# Designing an antibody against a HEAT repeat protein

An arginine projects from a helix of the target, a HEAT repeat protein from Kineococcus xinjiangensis, and both chains of the starting antibody Fv touch it.

Target, possibly a single domain: MPLDCCDDHEQYRRDKVADIQGQDVIAATDALLELALNDPDRAFVEDLLVRVLEQPGAVDVRALAVTCLGHTARIHGAIGHHRVLPLLAGLRNDLDPDVACRVDDALGDIEMFAPPSSGSESG

Starting Fv: VH: QVQLVQSGPEVKKPGASVKVSCKASGYTFTSHYISWVRQAPGQGLEWLGWIYVKSGETNYAQKFQGRVTMTTDTSTSTASMELRSLRSDDTAVYYCARDFIIVNIRTGRISGSWSSPWGQGTLVTVSS VL: DIQMTQSPVSLSASVGDRVTITCRASQSVGRFLNWYQQKPGRAPKLLIYYASILQTGGPSRFSGRGSETEFSLTISSLQPEDFATYYCQQSGSLPYTFGQGTKLEIK

Structure prediction before any mutation:
């Protein structure tokens, strides 16, 4: 059990989450993208993305989170359909067009790489 | 903050080899791919290949197969590209770049990539 | 290899103009199309990735559209700092390939 590896990874996550939650939109979007693409834990990444989308926040961060749900499906071949699909369906009606316009791309990625009937685990 | 700093310019004769280095800082070096791209004077951009830092796995463009070797040294956070059997048309600025990559989990193939940031470039001049 | 063809190869425009640059792939690349900006003597800088996502810190006047084989980059109101060469790059298939570039010059 490599304790140093685990400690470094948890600090990496904490640092990125702090940036995502911060006021600097550039730092937040950089951190969100890096974490979504590089963290191996799909459930952790998915939960983070869903939380970003369920809260008020900068349009650029929320729009990127939509796209990153699609990336997560591509990377892992799985997504939590029961949580993610209703969220995305609601975001089609988001008042900000930058968020709403990314939904179909994310749904397309999910259909292609993590379809509900493919044997991918929901959640 | 994220920075890729490349080695200085090189002048070589045809038939020689060159090794360009690229030192990374400000991010987790082992979590990313590094691409190498070149630009001949007054010309466009040409991708040479990438290396996955963590594993050392490489993919080279067919044009450079057999002539290029990409390596990393994680203890110094340095990527290197060696181009052998140089010709005058290898004269170019050589760039390293940090890649973000999406891998298709079902096929294991790279399904997308983009590069940010890029190193400052290294001019390699090959002249007889 | 997938050939990427940009149009136009050069363009003269004035500050404030709306400009569109196009990029065509010889085969489908899905949405794996990136745009880079390069100023003389400088490294390329990522501007747009995944066809339409503006890189962090990029100006909102830049937008990308397209999928499969046809893509465009639009600058809604040119600024003096936008005069540069723009390259599209596909990353849907190895080897990654670039368009030949579009040089945007001040009129």
């Amino acid at each position: 059990m490599p304790l140093d590896c685990c400690d470094d990874h948890e600090q990496y996550r904490r640092d990125k989450v702090a940036d995502i939650q911060g006021q600097d939109v550039i730092a937040a979007t950089d951190a969100l993208l890096e974490l979504a693409l590089n963290d191996p834990d799909r459930a952790f990444v998915e939960d983070l993305l869903v939380r970003v989308l369920e809260q008020p926040g900068a349009v650029d961060v929320r729009a990127l989170a939509v796209t990153c749900l699609g990336h997560t499906a591509r990377i892992h071949g799985a997504i939590g359909h029961h949580r993610v699909l209703p969220l995305l369906a609601g975001l089609r009606n988001d008042l900000d067009p930058d968020v709403a316009c990314r939904v179909d791309d994310a749904l397309g990625d999910i259909e292609m790489f993590a379809p509900p009937s493919s044997g991918s685990e929901s959640g | 903050q994220v920075q890729l700093v490349q080695s200085g310019p090189e002048v070589k004769k045809p038939g020689a080899s060159v090794k360009v280095s690229c030192k990374a800082s400000g991010y987790t070096f082992t979590s990313h791919y590094i691409s190498w791209v070149r630009q001949a004077p007054g010309q466009g951009l040409e991708w040479l290949g990438w290396i996955y830092v963590k594993s050392g796995e490489t993919n080279y463009a067919q044009k450079f197969q057999g002539r290029v070797t990409m390596t990393t040294d994680t203890s110094t956070s340095t990527a290197s590209m060696e181009l052998r059997s140089l010709r005058s048309d290898d004269t170019a600025v050589y760039y390293c770049a940090r890649d973000f990559i999406i891998v298709n989990i079902r096929t294991g193939r790279i399904s997308g990539s983009w590069s940010s940031p890029w190193g400052q470039g290294t001019l390699v001049t090959v002249s007889s | 290899d997938i050939q990427m063809t940009q149009s136009p190869v050069s363009l003269s425009a004035s500050v404030g103009d709306r400009v569109t640059i196009t990029c065509r792939a010889s085969q489908s690349v899905g949405r794996f199309l990136n745009w880079y900006q390069q100023k003389p003597g400088r490294a390329p800088k990522l501007l747009i990735y995944y066809a339409s996502i503006l890189q962090t810190g990029g100006p909102s006047r830049f937008s990308g559209r397209g999928s499969e084989t046809e893509f465009s980059l639009t600058i809604s109101s040119l600024q003096p700092e936008d005069f540069a060469t723009y390259y599209c790059q596909q990353s849907g298939s190895l080897p990654y390939t670039f368009g030949q570039g579009t040089k945007l010059e001040i009129k």

Every structure here is computed, and every verdict on binding comes from a prediction about the interface, not a measurement. Binder residues are marked HC (heavy chain) or LC (light chain) and numbered sequentially along each chain; unmarked residues are the target's. Each candidate is made from the baseline, the best design so far.

## Candidate 1

Q: Claim: the HC S31H variant and the baseline are predicted to bind about equally. True or false?

A: False; the variant is predicted to bind far worse. HC S31, in CDR-H1, only grazes N38, yet histidine leaves the antibody without a reliable pose. So light a contact does not explain the drop.

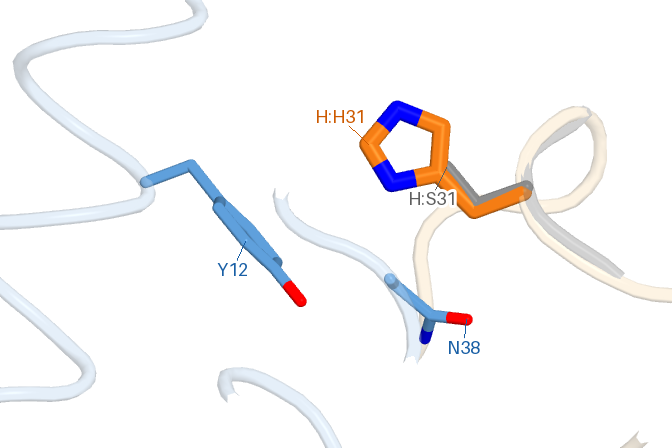
HC S31H overlaid on the baseline pose near Y12 and N38, with the old side chain gray, the new one orange and target residues blue. Dashes in these pictures mark polar contacts in a single prediction; some don't hold up in repeat predictions, and the text doesn't count them.

## Candidate 2

Q: Tell me whether HC N104A affects predicted binding.

A: It seems to: predicted binding weakens sharply. HC N104, in CDR-H3, merely brushes R74 and F113, but with alanine no dependable pose emerges. The amide may help shape the loop, though the contacts cannot show that.

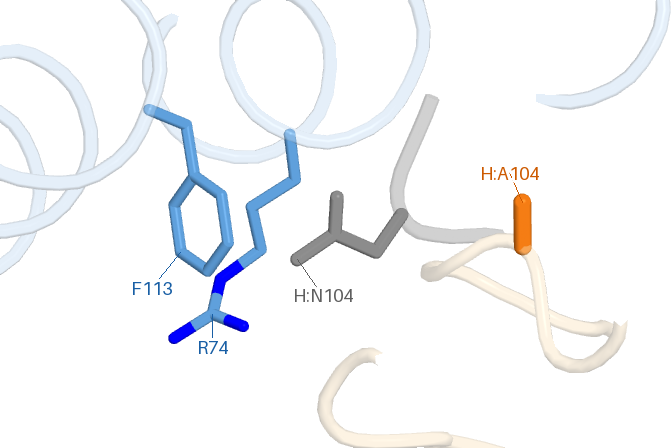
HC N104A overlaid on the baseline pose, with R74 and F113.

## Candidate 3

Q: Do HC S111T and LC Y50D together reduce predicted affinity?

A: No, they raise it greatly, and this becomes the baseline. In CDR-L2, LC Y50 rests on H71 and hydrogen-bonds to D109; aspartate instead forms a salt bridge with the positively charged R74. In CDR-H3, HC S111 has no lasting contact, whereas threonine packs on F113 and bonds to R74 through its backbone.

Elsewhere, HC N104 gains a hydrogen bond to the R74 backbone, HC T28 gains one to E34, and HC I102 reaches L37. Engaging R74 from several sides plausibly helps, but this candidate cannot separate the two mutations.

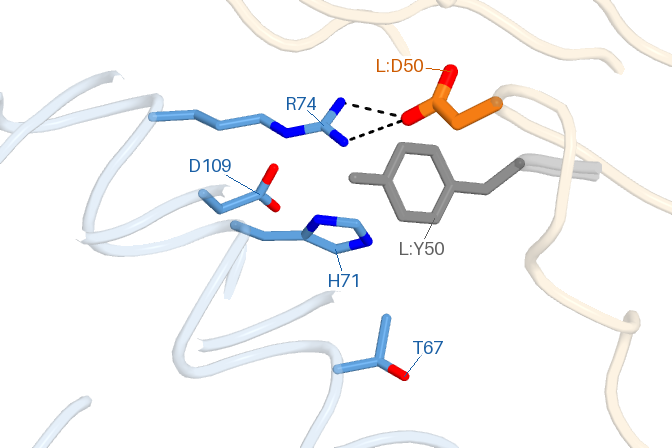
LC Y50D with T67, H71, R74 and D109.

## Candidate 4

Q: Up, down or flat: predicted binding after HC Y27E?

A: Down. HC Y27, in CDR-H1, skims D30 and E34. Glutamate makes a salt bridge with K16 but sits near the like-charged E34, and the bridge from HC R98 to D30 disappears. These costs probably outweigh the new bridge and an added contact between HC Q1 and I26.

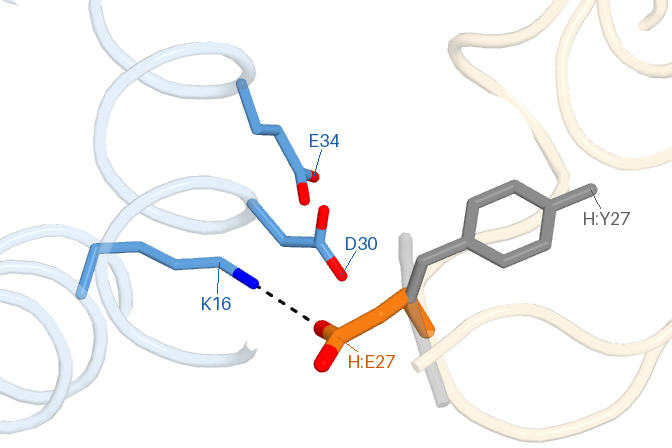
HC Y27E with K16, D30 and E34.

## Candidate 5

Q: Is LC S52G expected to increase affinity?

A: No; little change is expected, and the baseline stays. Glycine gives up this CDR-L2 serine's hydrogen bond to D105, while HC R106 gains one to the G77 backbone. Either the serine's bond is worth little or the gain offsets it.

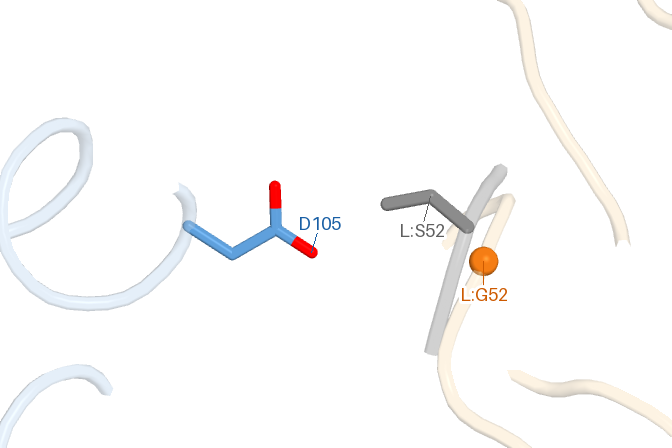
LC S52G beside D105.

## Candidate 6

Q: Claim: a variant with HC H32N, LC R31K, LC S52Y and LC L54Y is predicted to bind about as well as the baseline. True or false?

A: True, so none is kept. In CDR-L1, LC K31 adds a salt bridge to D109 but approaches the like-charged R74. LC Y52 only grazes D105 where serine bonds to it, and HC N32 loses a faint contact with E34. LC Y54 retains the backbone bond to R102. Gains and losses may cancel.

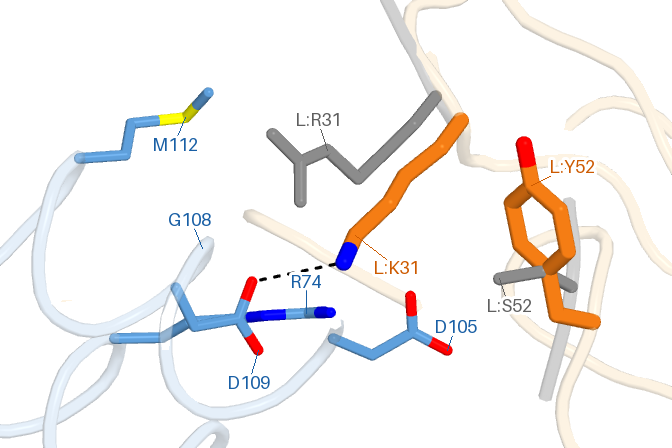
LC R31K and LC S52Y with R74, D105, G108, D109 and M112.

## Candidate 7

Q: Tell me whether combining HC I105G, LC F32I, LC D50W and LC S52G affects predicted binding.

A: It seems to: predicted binding falls steeply. LC W50 lies against R74 but cannot replace the salt bridge. HC G105 keeps its backbone bond to I75 yet has no side chain to pack on I75 and H76, and HC R106 loses its bond to the H76 backbone. LC I32 and LC G52 lose touch with R74 and D105, respectively. The blame cannot be assigned to one mutation.

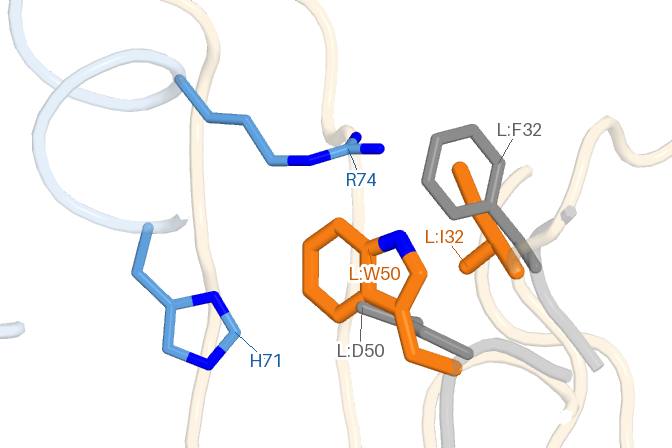
LC D50W and LC F32I with H71 and R74.

## Candidate 8

Q: Does LC S52H reduce predicted affinity?

A: No, it raises it, giving a new baseline. Histidine hydrogen-bonds to D105 as serine does and also packs against it, as LC R31 now does too. Since glycine changes little, the benefit probably comes from a ring that can both bond and pack. Bulk alone seems insufficient, given tyrosine's faint contact in candidate 6.

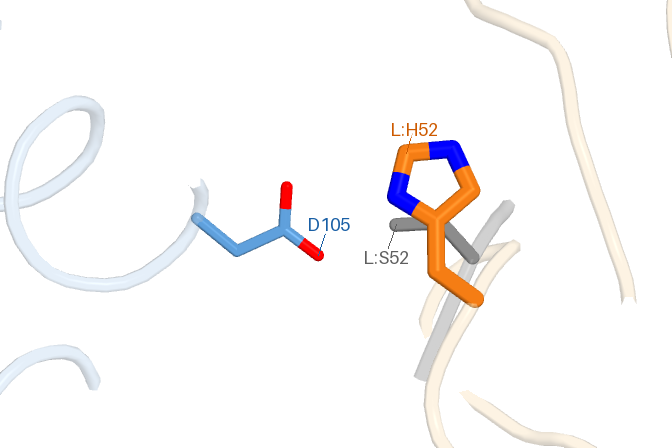
LC S52H beside D105.

## Candidate 9

Q: Up, down or flat: predicted binding after HC F100G, HC I102T, HC N104L and LC F32Y?

A: Far down, with no trustworthy pose. In the baseline, HC F100 covers L33 and L37, HC I102 fits among L37, H71, R74 and I75, and HC N104 bonds to the R74 backbone. Removing hydrophobic surface and the amide together likely undermines CDR-H3. LC F32 hardly meets R74, and its replacement cannot be judged separately.

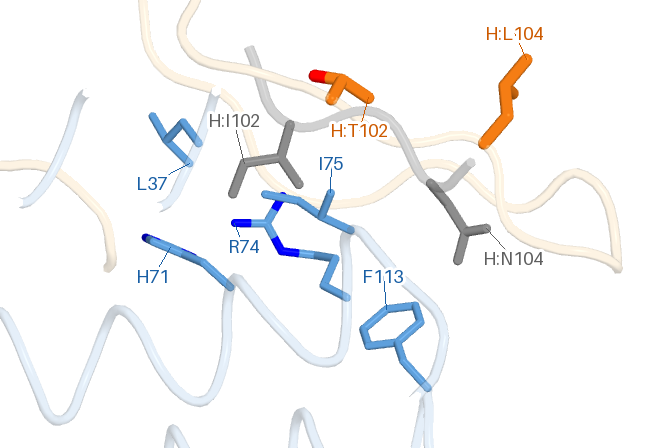
HC I102T and HC N104L with L37, H71, R74, I75 and F113.

## Candidate 10

Q: Are HC I105R and LC H52S together expected to increase affinity?

A: No; a decrease is expected. Arginine keeps the contacts with I75 but trades H76 for P40. Serine still bonds to D105, but the packing on it is gone, and HC W114 leaves H71. New bonds from HC R106 to G77 and LC Y49 to H71 do not compensate. Undoing candidate 8 could account for the decline, so the arginine's effect is uncertain.

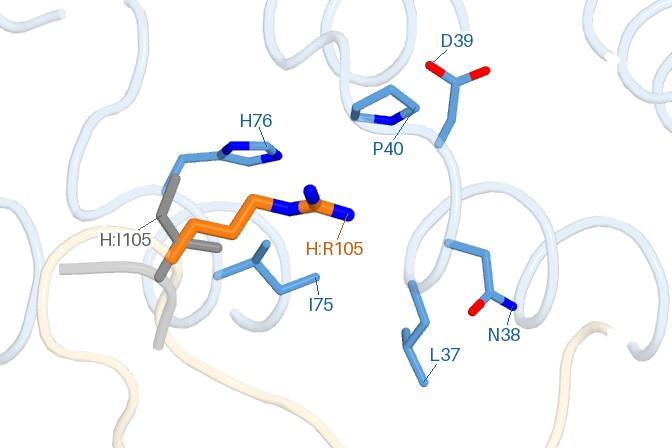
HC I105R with L37, N38, D39, P40, I75 and H76.

## Candidate 11

Q: Claim: a variant with HC H32Y, HC I102V, LC G30S and LC F32Q is predicted to bind about as well as the baseline. True or false?

A: False; it is predicted to bind better and becomes the baseline. HC Y32 packs on E34 as histidine does and adds a hydrogen bond, a natural pairing of hydroxyl and carboxylate. The smaller HC V102 still touches L37, H71, R74 and I75, while LC S30 and LC Q32 make no persistent contact. The new bond is a plausible cause, but no mutation is tested alone.

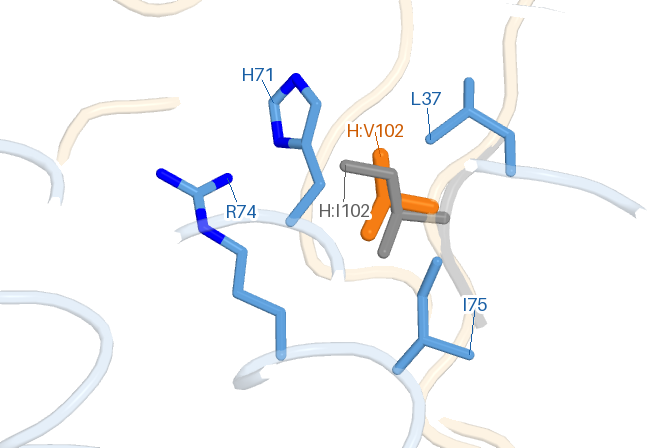
HC I102V with L37, H71, R74 and I75.

## Candidate 12

Q: Tell me whether LC D50Y affects predicted binding.

A: It seems to: predicted binding weakens greatly. Tyrosine packs on R74 but forfeits the salt bridge. HC T111 also loses its bond to R74, HC V102 leaves H71, and LC R31 stops packing on D105. This lone reversal isolates the value of aspartate, whose pairing with R74 apparently outweighs its proximity to the acidic D109.

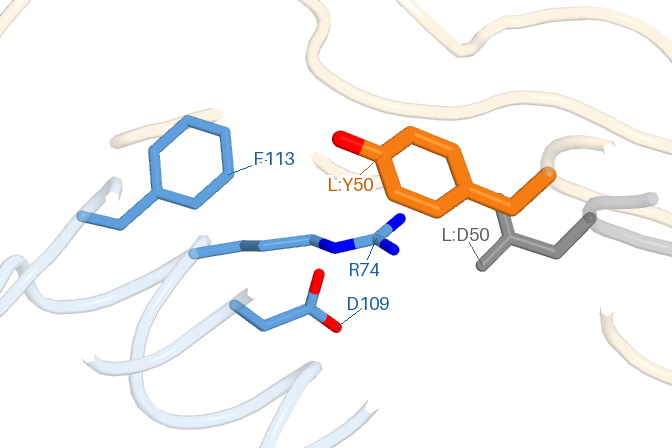
LC D50Y with R74, D109 and F113.

## Candidate 13

Q: Does HC N104S reduce predicted affinity?

A: Yes, severely, and no convincing pose remains. Serine is polar but may be too short to make asparagine's bond to the R74 backbone. Alanine fares as badly before that bond appears, so the amide may also support the loop's shape.

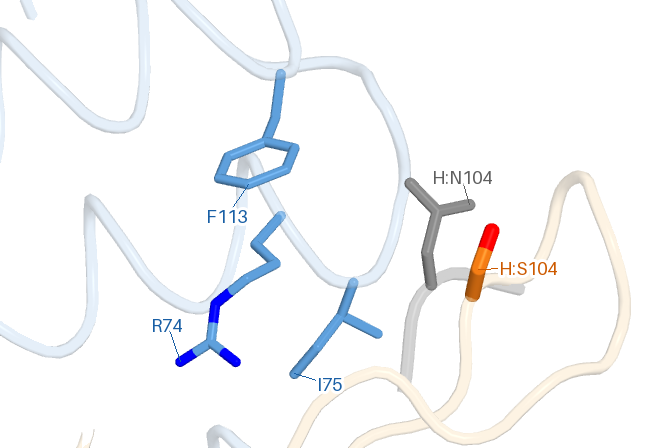
HC N104S with R74, I75 and F113.

## Candidate 14

Q: Up, down or flat: predicted binding after HC R98H, HC F100Y, HC I101L and HC V102Q?

A: Far down, with the pose unresolved. Histidine is a short, mostly neutral substitute for the arginine that bridges to D30. HC Y100 and HC Q102 put polar groups where the baseline packs on leucines, while the original HC I101 only brushes L37. Any of these CDR-H3 mutations could contribute.

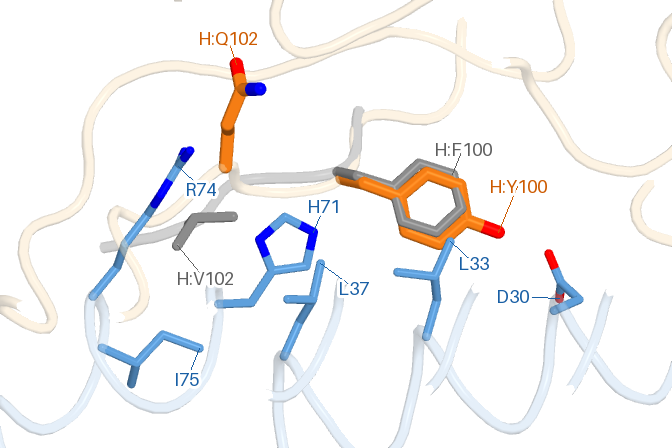
HC V102Q and HC F100Y overlaid on the baseline pose, with D30, L33, L37, H71, R74 and I75.

## Candidate 15

Q: Is LC L54A expected to increase affinity?

A: No; essentially no change is expected, and the baseline stays. The backbone bond from LC L54 to R102 fades to a glancing contact. With tyrosine also tolerated in candidate 6, this CDR-L2 side chain seems to matter little.

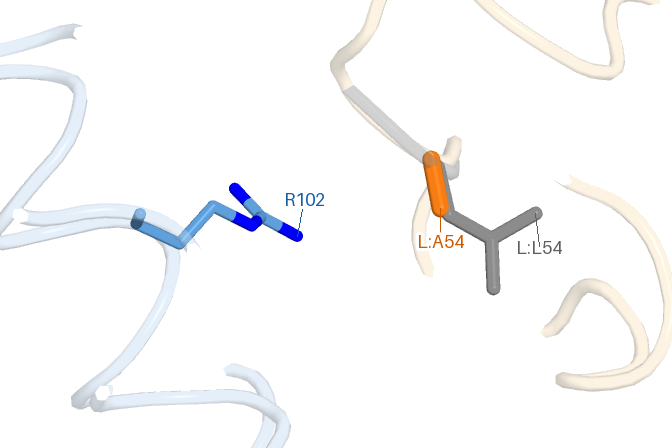
LC L54A beside R102.

## What this target wants

The best design is candidate 11, predicted to bind far better than the start and with a confidently modelled interface. It carries HC H32Y, I102V and S111T, plus LC G30S, F32Q, Y50D and S52H.

Final Fv: VH: QVQLVQSGPEVKKPGASVKVSCKASGYTFTSYYISWVRQAPGQGLEWLGWIYVKSGETNYAQKFQGRVTMTTDTSTSTASMELRSLRSDDTAVYYCARDFIVVNIRTGRITGSWSSPWGQGTLVTVSS VL: DIQMTQSPVSLSASVGDRVTITCRASQSVSRQLNWYQQKPGRAPKLLIYDAHILQTGGPSRFSGRGSETEFSLTISSLQPEDFATYYCQQSGSLPYTFGQGTKLEIK

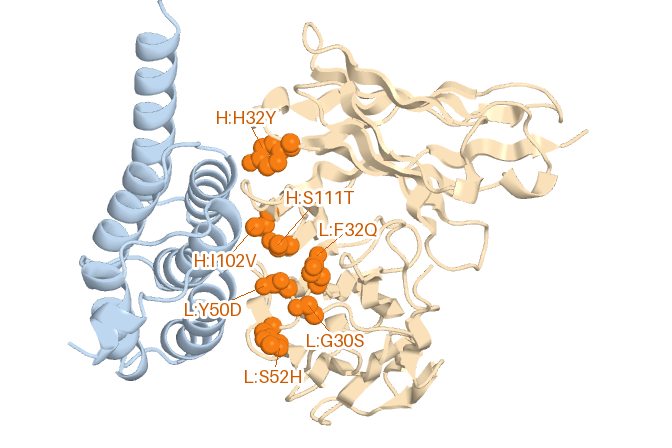
The final complex, with the target pale blue, the binder pale orange and side chains that differ from the start as orange spheres.

The predictions favor surrounding R74, with aspartate at LC 50 for its charge and asparagine at HC 104 for its backbone. They also favor histidine at LC 52 against D105. Less directly supported are HC T111 by R74 and F113, HC Y32 bonding to E34, and HC R98 pairing with D30. Hydrophobic side chains at HC 100, 102, 105 and 114 cover the surface running from L33 and L37 to H71, I75 and H76.

The predictions disfavor aromatics at LC 50, alanine or serine at HC 104, histidine at HC 31 and glutamate at HC 27. Combinations that strip away CDR-H3's hydrophobic side chains or make them polar also fare poorly.